# Tuning a minibinder against a Streptomyces LamG-like protein

The target is a LamG-like jellyroll fold domain-containing protein from Streptomyces.

Target sequence: MKGPVVDESGSFTVSASVELDSKALEEKPLGYTGQIAGQRTDNESAWALWVTKFANGMYQWKFTRTGFDSDGQVESAEVMAEELAETDTWVEVTGVYDAQESSGSADATYGQLHLYVGTSHQPSGPNSAFTAAQPGSDELAIGRGAKGGATGNYLPGSLQSLKIWTGAMTSDQVSAEVQAASGAG

Starting binder: LRLTWRPAPPAGADAADADGADPRRPRDAISLEQDRPNAVDSITRLDARTLRVTLIDGSTRTFERED

Backbone model:
């Protein structure tokens, strides 16, 4: 297969309409992680939107990107939502990687991850100290992962739409897209 | 099932932004809408202008970039 769906070494934005199923989530063990959408590599996702069960009735959205550190080891950067993930309702979840935004490192060779739940900008986490992005290969998986080369990490819920842009949205642009997608304006 | 892949500045963007005045701002978009939730398994980029969508039943459809 040729190349990733979007060039993860540069800026990109991914947004999904997701409805988590509380009954399905109640049946999952603590620590279960469901993939909303993600670009596959050999053993993990080069980037992905996720939901994780961290306690009974408590779920967390997150957005991840992987790269290689100075020793050539795969490292993961993530941003996690501060607000709990709501179930049984449609939520727009948006991840942004801004390759030109400094993450505060003196080495400044990598950008910043952002996560939005609806229009709400979640606190940004520190990026990993990558020297290079891990390039995606093969498919962009939807509603499931490809952990360890096998299918898993099924989303306990529904995904209705997925949008991916080359380039990083600002908070105002994310808000406008979320409002347009809802149709309520 | 609808998939489009085309130049698509986000809502609220100026025309100058859409023309690439700031290279970090969005330019191209892939938009997938499903008639039934969870019908699509994956998307594969076959080349610079072609995407393949694989459905959960194993069938495939191809879509070309619209520019």
């Amino acid at each position: 297969m040729k190349g990733p769906v979007v060039d993860e070494s540069g800026s990109f934005t991914v947004s999904a309409s997701v409805e988590l199923d509380s009954k399905a989530l109640e049946e999952k063990p603590l620590g279960y992680t469901g993939q909303i959408a993600g670009q596959r590599t050999d053993n993990e996702s080069a980037w992905a939107l996720w939901v994780t069960k961290f306690a009974n009735g408590m779920y967390q959205w997150k957005f991840t990107r992987t790269g290689f550190d100075s020793d050539g080891q795969v490292e993961s950067a993530e941003v996690m939502a501060e607000e709990l993930a709501e179930t049984d309702t449609w939520v727009e979840v948006t991840g942004v990687y801004d390759a030109q935004e400094s993450s505060g490192s003196a080495d400044a060779t990598y950008g910043q991850l952002h996560l939005y739940v609806g229009t709400s900008h979640q606190p940004s986490g520190p990026n990993s100290a990558f020297t290079a992005a891990q390039p995606g290969s093969d498919e962009l998986a939807i509603g499931r992962g490809a952990k360890g080369g096998a299918t898993g990490n099924y989303l306990p819920g529904s995904l209705q739409s997925l949008k991916i842009w080359t380039g990083a949205m600002t908070s105002d642009q994310v808000s406008a897209e979320v409002q347009a997608a809802s149709g309520a304006g | 099932l609808r998939l489009t892949w085309r130049p698509a500045p986000p809502a609220g963007a100026d025309a100058a932004d859409a023309d690439g005045a700031d290279p970090r701002r969005p330019r191209d978009a892939i938009s997938l809408e499903q008639d039934r939730p969870n019908a699509v398994d994956s998307i594969t980029r076959l080349d610079a202008r072609t995407l393949r969508v694989t459905l959960i039943d194993g069938s495939t459809r191809t879509f070309e970039r619209e520019d």

All structures and binding effects here are computer predictions, not measurements.

## 1. R27W, I30R, S31V

With R27W, I30R and S31V, predicted affinity is far lower. In the starting binder, Arg27 and Ile30 lie in strand 2 and form backbone hydrogen bonds with target Thr166 and Ile164, while Ser31 only grazes the target. The variant has no reliable docked structure. Burying a charge at position 30 might disrupt the strand pairing, but the changes cannot be separated.

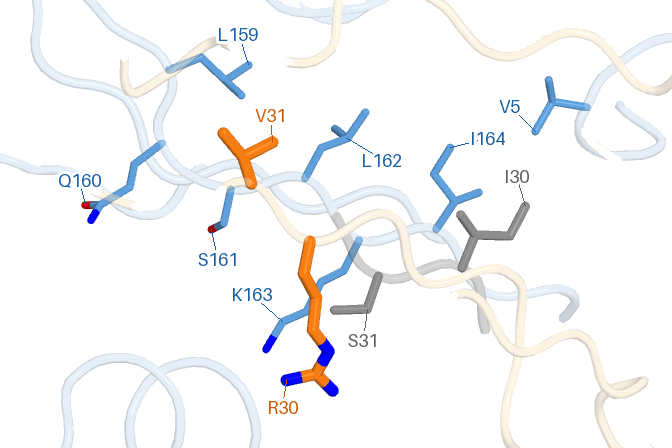
I30R and S31V, overlaid on the parent's pose near target Val5 and Leu159 to Ile164, with old side chains gray, new ones orange and target residues blue. In every panel, a dashed line is a polar contact in that particular model; some don't hold up in repeat predictions, and the text doesn't count them.

## 2. R24T, R25Y, P26V, L32R

R24T, R25Y, P26V and L32R are predicted to be very harmful. In the parent sequence, both loop arginines form salt bridges with target Asp98, Pro26 rests against target Trp165 and Met169, and Leu32 pairs its backbone with target Leu162. No convincing pose remains, perhaps because loop and strand are disturbed together.

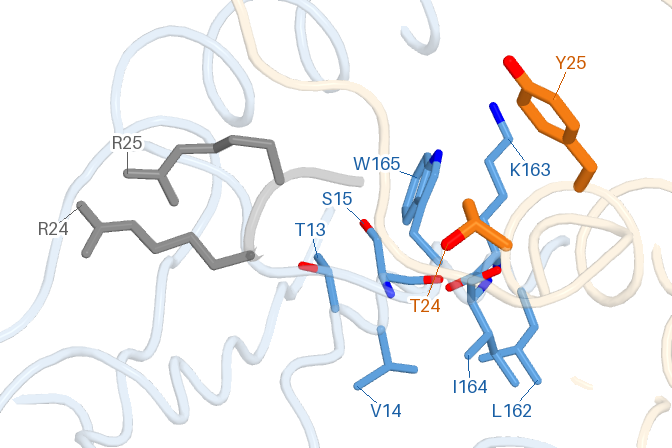
R24T and R25Y, overlaid on the parent's pose, with target Thr13 to Ser15 and Leu162 to Trp165.

## 3. A13S, A29V, L32F, V40G

Computed binding stays about level with A13S, A29V, L32F and V40G. Phe32 keeps the backbone bond and adds hydrophobic contact with target Ile142 and Leu162, while Val29 reaches target Lys163. However, Gly40 gives up most of valine's contact with Ile142, and binder Asn38 loses several interactions. Gains and losses may cancel, and the parent sequence stays.

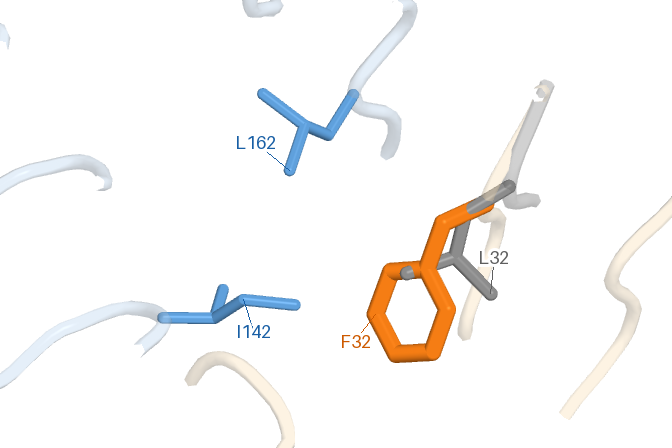
L32F beside target Ile142 and Leu162.

## 4. A11R, L32M, D41L, S42P

The variant carrying A11R, L32M, D41L and S42P is predicted to bind much worse. Met32 still pairs with target Leu162, but strand 3 suffers. Leu41 loses aspartate's salt bridge to target Arg144 and its backbone bond to target Ile142, and Pro42 leaves target Glu139. Proline, lacking a backbone NH, plausibly distorts this strand. Position 11 also loses its hold on the target helix at Ala176 and Glu177.

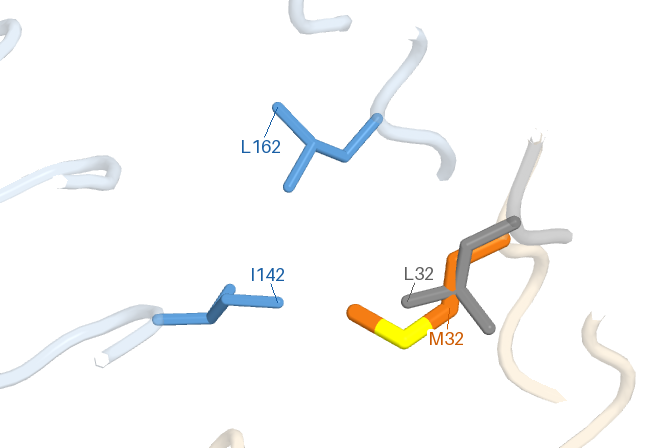
L32M with target Ile142 and Leu162.

## 5. D22S, R25F, R45K

D22S, R25F and R45K are predicted to be harmless, though no improvement, so they are not kept. Position 22 makes no lasting contact either way, and Lys45 lies against target Pro4 and Val5 as arginine did. Binder positions 24 and 25 both lose their salt bridges to target Asp98, suggesting that these charge pairs are dispensable.

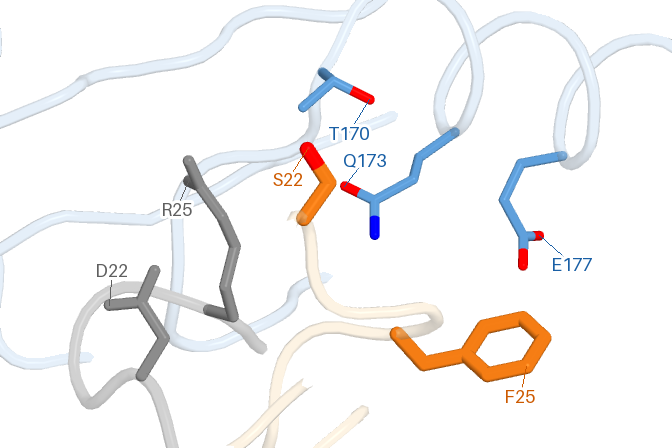
R25F and D22S, with the old binder overlaid on the new pose, near target Thr170, Gln173 and Glu177.

## 6. P26A, E33D, V40R, R45P

Computed binding goes down sharply with P26A, E33D, V40R and R45P, and the complex cannot be placed with confidence. Alanine offers less surface to target Trp165 and Met169, arginine replaces a hydrophobic neighbor of target Ile142, and proline enters strand 3. Any of these could contribute, whereas binder Glu33 had little contact to lose.

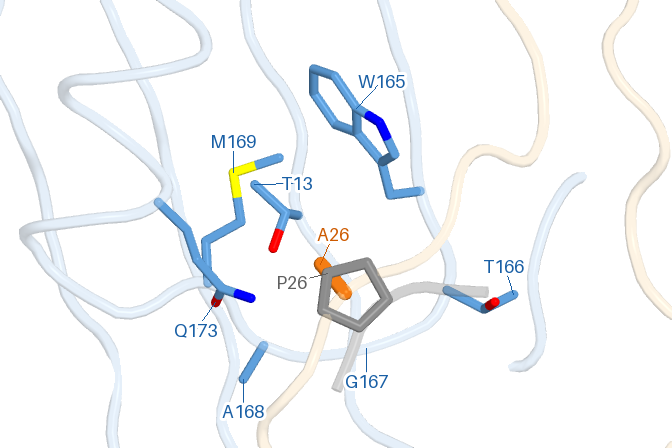
P26A near target Trp165, Ala168 and Met169.

## 7. A11L, P26I, L46N

Predicted affinity is higher with A11L, P26I and L46N, and this variant becomes the parent sequence. Ile26 covers target Trp165, Gly167 and Met169, a largely nonpolar patch that should suit a branched hydrocarbon. Leu11 has no persistent contact, and Asn46 remains peripheral. Elsewhere, binder Asp41 gains a salt bridge to target Lys147 and binder Thr44 meets target Glu139. Other contacts disappear, so the source of the gain is unclear.

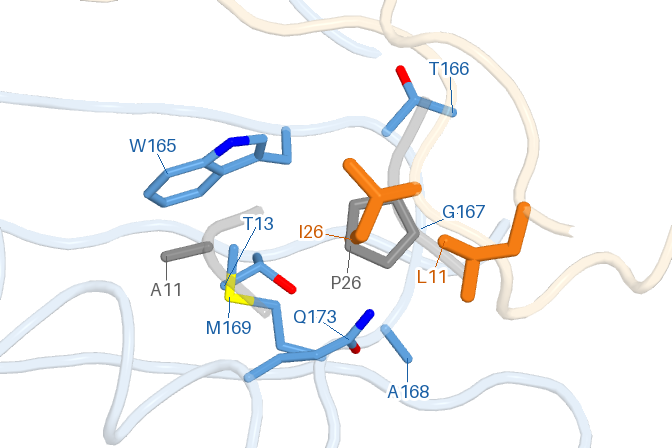
P26I and A11L, with target Trp165, Met169 and Gln173.

## 8. D28W, L32R, S42N

D28W, L32R and S42N give a far lower predicted affinity and no dependable pose. Previously, Asp28 paired with target Thr166 and Ser42 touched target Glu139. As in variant 2, arginine at 32 would put a charge beside target Ile142 and Leu162, a likely mismatch, although it is never tested alone.

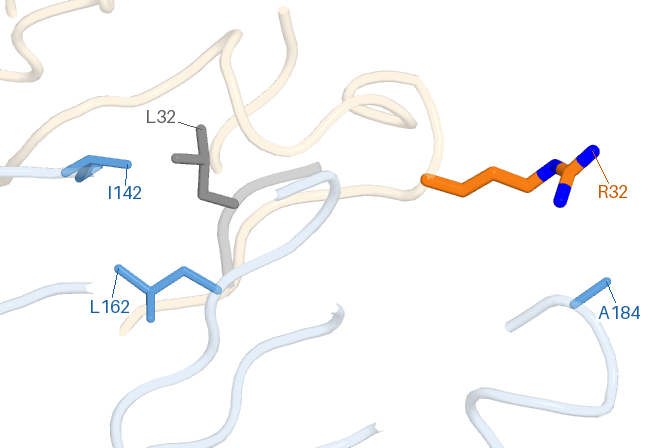
L32R, overlaid on the parent's pose, near target Ile142, Leu162 and Ala184.

## 9. R25K, I26V, N38D, R45F

Together, R25K, I26V, N38D and R45F are predicted to bind much worse. Lys25 and Val26 keep their predecessors' partners, and Phe45 trades target Pro4 for Val5 and Asp138. Asp38 gains a hydrogen bond to target Ser158 but loses asparagine's bond to target Gly157 and the backbone pairing with target Leu159. Aspartate lacks the side-chain NH2 donor, which may matter here, though the contacts only partly explain so large a drop.

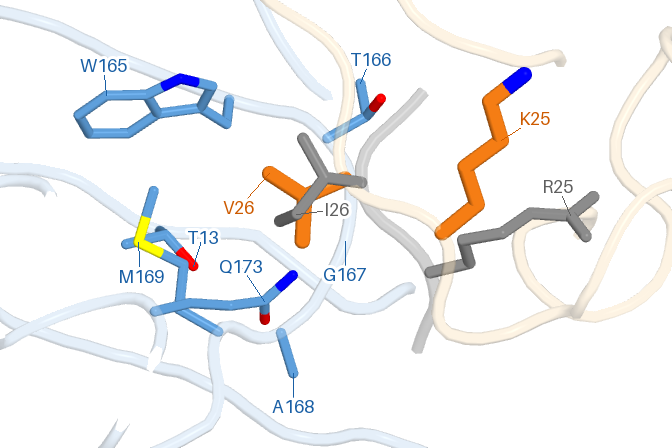
I26V and R25K near target Trp165 to Met169.

## 10. I26P, A29E, Q34M

Predicted affinity is essentially unchanged by I26P, A29E and Q34M, so the parent sequence stands. Glu29 adds a hydrogen bond to target Trp165, and Met34 swaps glutamine's hydrogen bond to target Leu159 for packing against it. The restored Pro26, however, sits away from the patch that isoleucine covered, possibly offsetting gains along the strand.

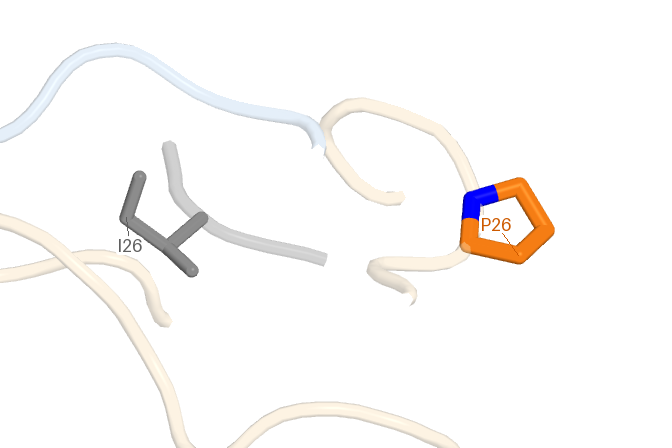
I26P, with the old binder overlaid on the new pose and no target residue near enough to draw.

## 11. D28Y, A29E, S31V, Q34M

D28Y, A29E, S31V and Q34M are predicted to be helpful, and all pass into the parent sequence. Glu29 and Met34 behave much as in variant 10, now with Ile26 retained. Tyr28 adds a hydrogen bond from its backbone to target Thr166, and Val31 leans on target Lys163, which serine only brushed. Valine and tyrosine favor β-strands, so they may also steady the pairing.

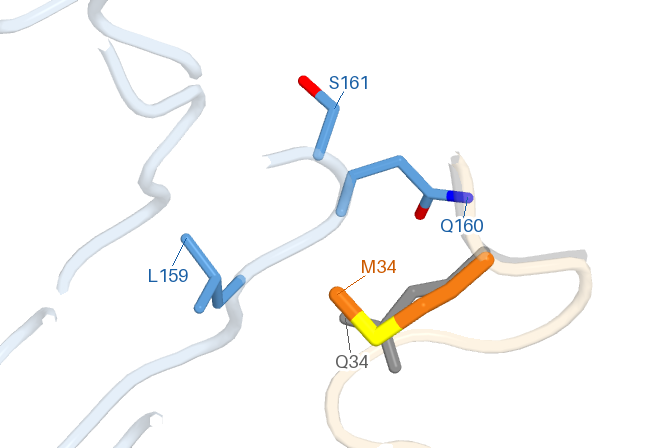
Q34M beside target Leu159, Gln160 and Ser161.

## 12. L11F, P37Q, V40G

With L11F, P37Q and V40G, computed binding goes down steeply. Phe11 makes fuller contact with target Met169 and Gln173, and Gly40 forms backbone bonds to target Ile142 and Arg144. But Gln37 loosens proline's contact with target Ser158, and binder Asn38 loses its bond to target Gly157. V40G was tolerated in variant 3, so losing the rigid proline, alone or alongside it, may unsettle this loop.

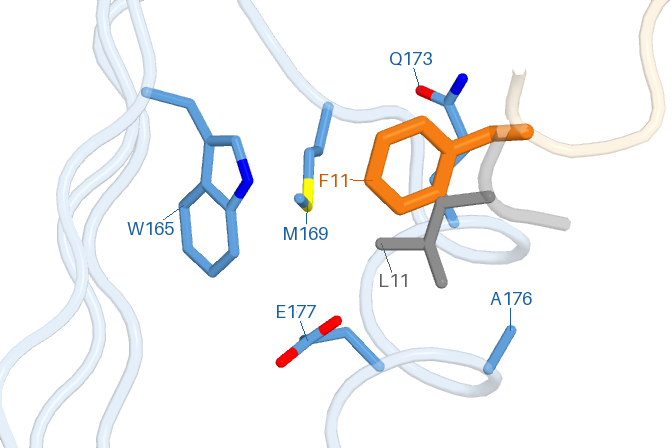
L11F near target Met169, Gln173, Ala176 and Glu177.

## 13. L32G, D47V, R52Q

L32G, D47V and R52Q are predicted to be strongly harmful, leaving no trustworthy pose. Binder Asp47 touched only target Met1, and Arg52 had no regular partner. Glycine at 32 is the likeliest cause, since it removes the side chain lying against target Leu162 and makes the strand more flexible. Effects on the binder's own fold are also possible.

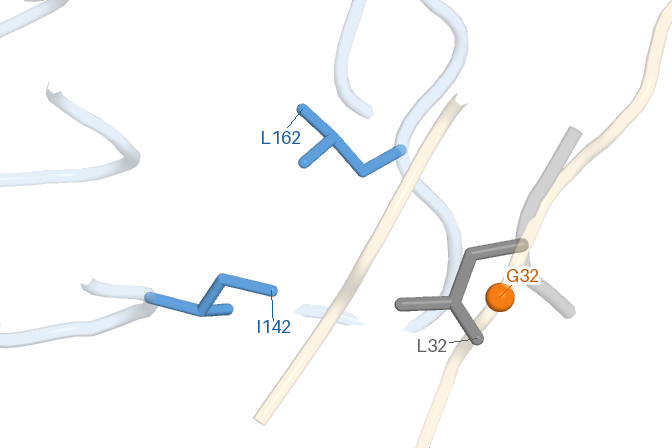
L32G, overlaid on the parent's pose, with target Ile142 and Leu162.

## 14. L11A, Y28D, E29A

The reversions L11A, Y28D and E29A leave computed binding about the same and are not adopted. Position 11 loses only a glancing contact. The extra hydrogen bonds to target Thr166 and Trp165 vanish, but the backbone pairing and Trp165 packing persist. This suggests that the earlier gains owe more to the retained changes, such as Ile26, Val31 and Met34.

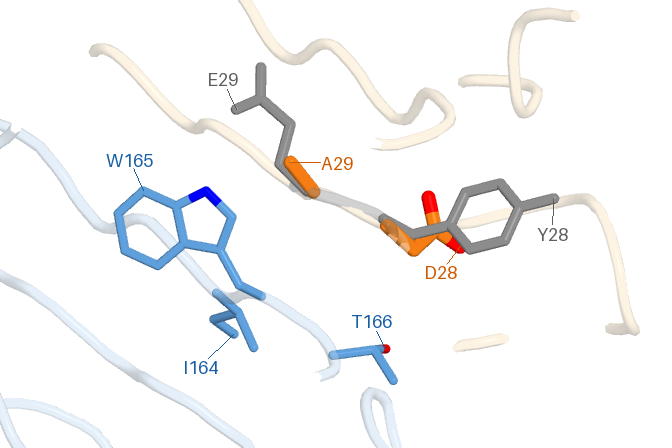
Y28D and E29A alongside target Ile164, Trp165 and Thr166.

## 15. G20P, R24N

The variant with G20P and R24N is predicted to bind better, and both changes are kept. Asn24 preserves arginine's backbone bond to target Ala168 and adds hydrogen bonds to target Ser11 and Asp98, so a short amide seems to fit this polar site. Position 20 stays off the target, but proline could stiffen the loop, and neither change can take sole credit.

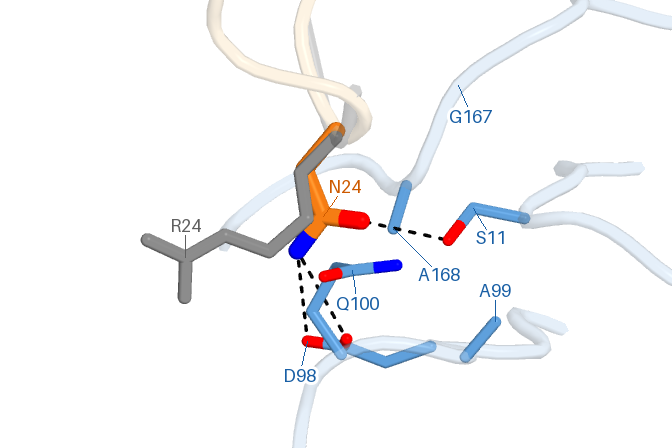
R24N among target Ser11, Asp98, Gln100 and Ala168.

## What this target wants

Variant 15 is the best design overall, with a confidently modelled interface and far higher predicted affinity than the start. It combines the changes from variants 7, 11 and 15.

Final binder: LRLTWRPAPPLGADAADADPADPNRIRYEIVLEMDRPNAVDSITRNDARTLRVTLIDGSTRTFERED

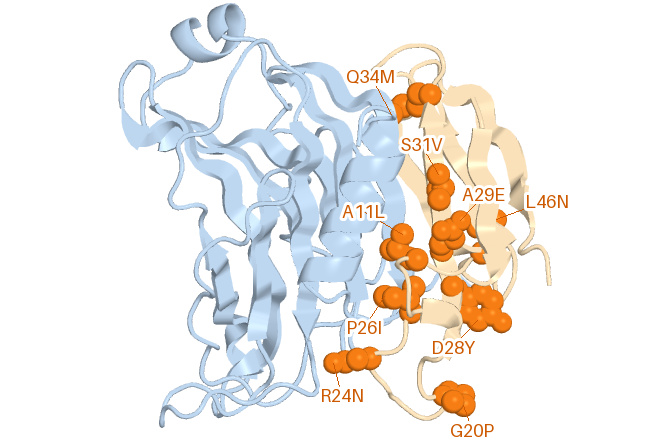
The final complex, with the target pale blue, the binder pale orange and side chains that differ from the start as orange spheres.

The predictions favor intact backbone pairing on two fronts: binder residues 27 to 34 along target Gln160 to Thr166, and binder Asp41, Ile43 and Arg45 against target Ile142, Leu140 and Gly3.

On that framework, they favor hydrophobic side chains: isoleucine at 26 for target Trp165 and Met169, valine at 31, leucine or phenylalanine at 32, and methionine at 34. The preferred polar residues are asparagine at 24 and 38, and aspartate at 41 facing target Arg144. Pro37 appears worth keeping, while positions 11, 25, 28 and 29 look more forgiving.

The predictions argue against arginine at 30, arginine or glycine at 32, proline in strand 3 and aspartate at 38. Each was tried only alongside other changes, so these warnings remain inferences.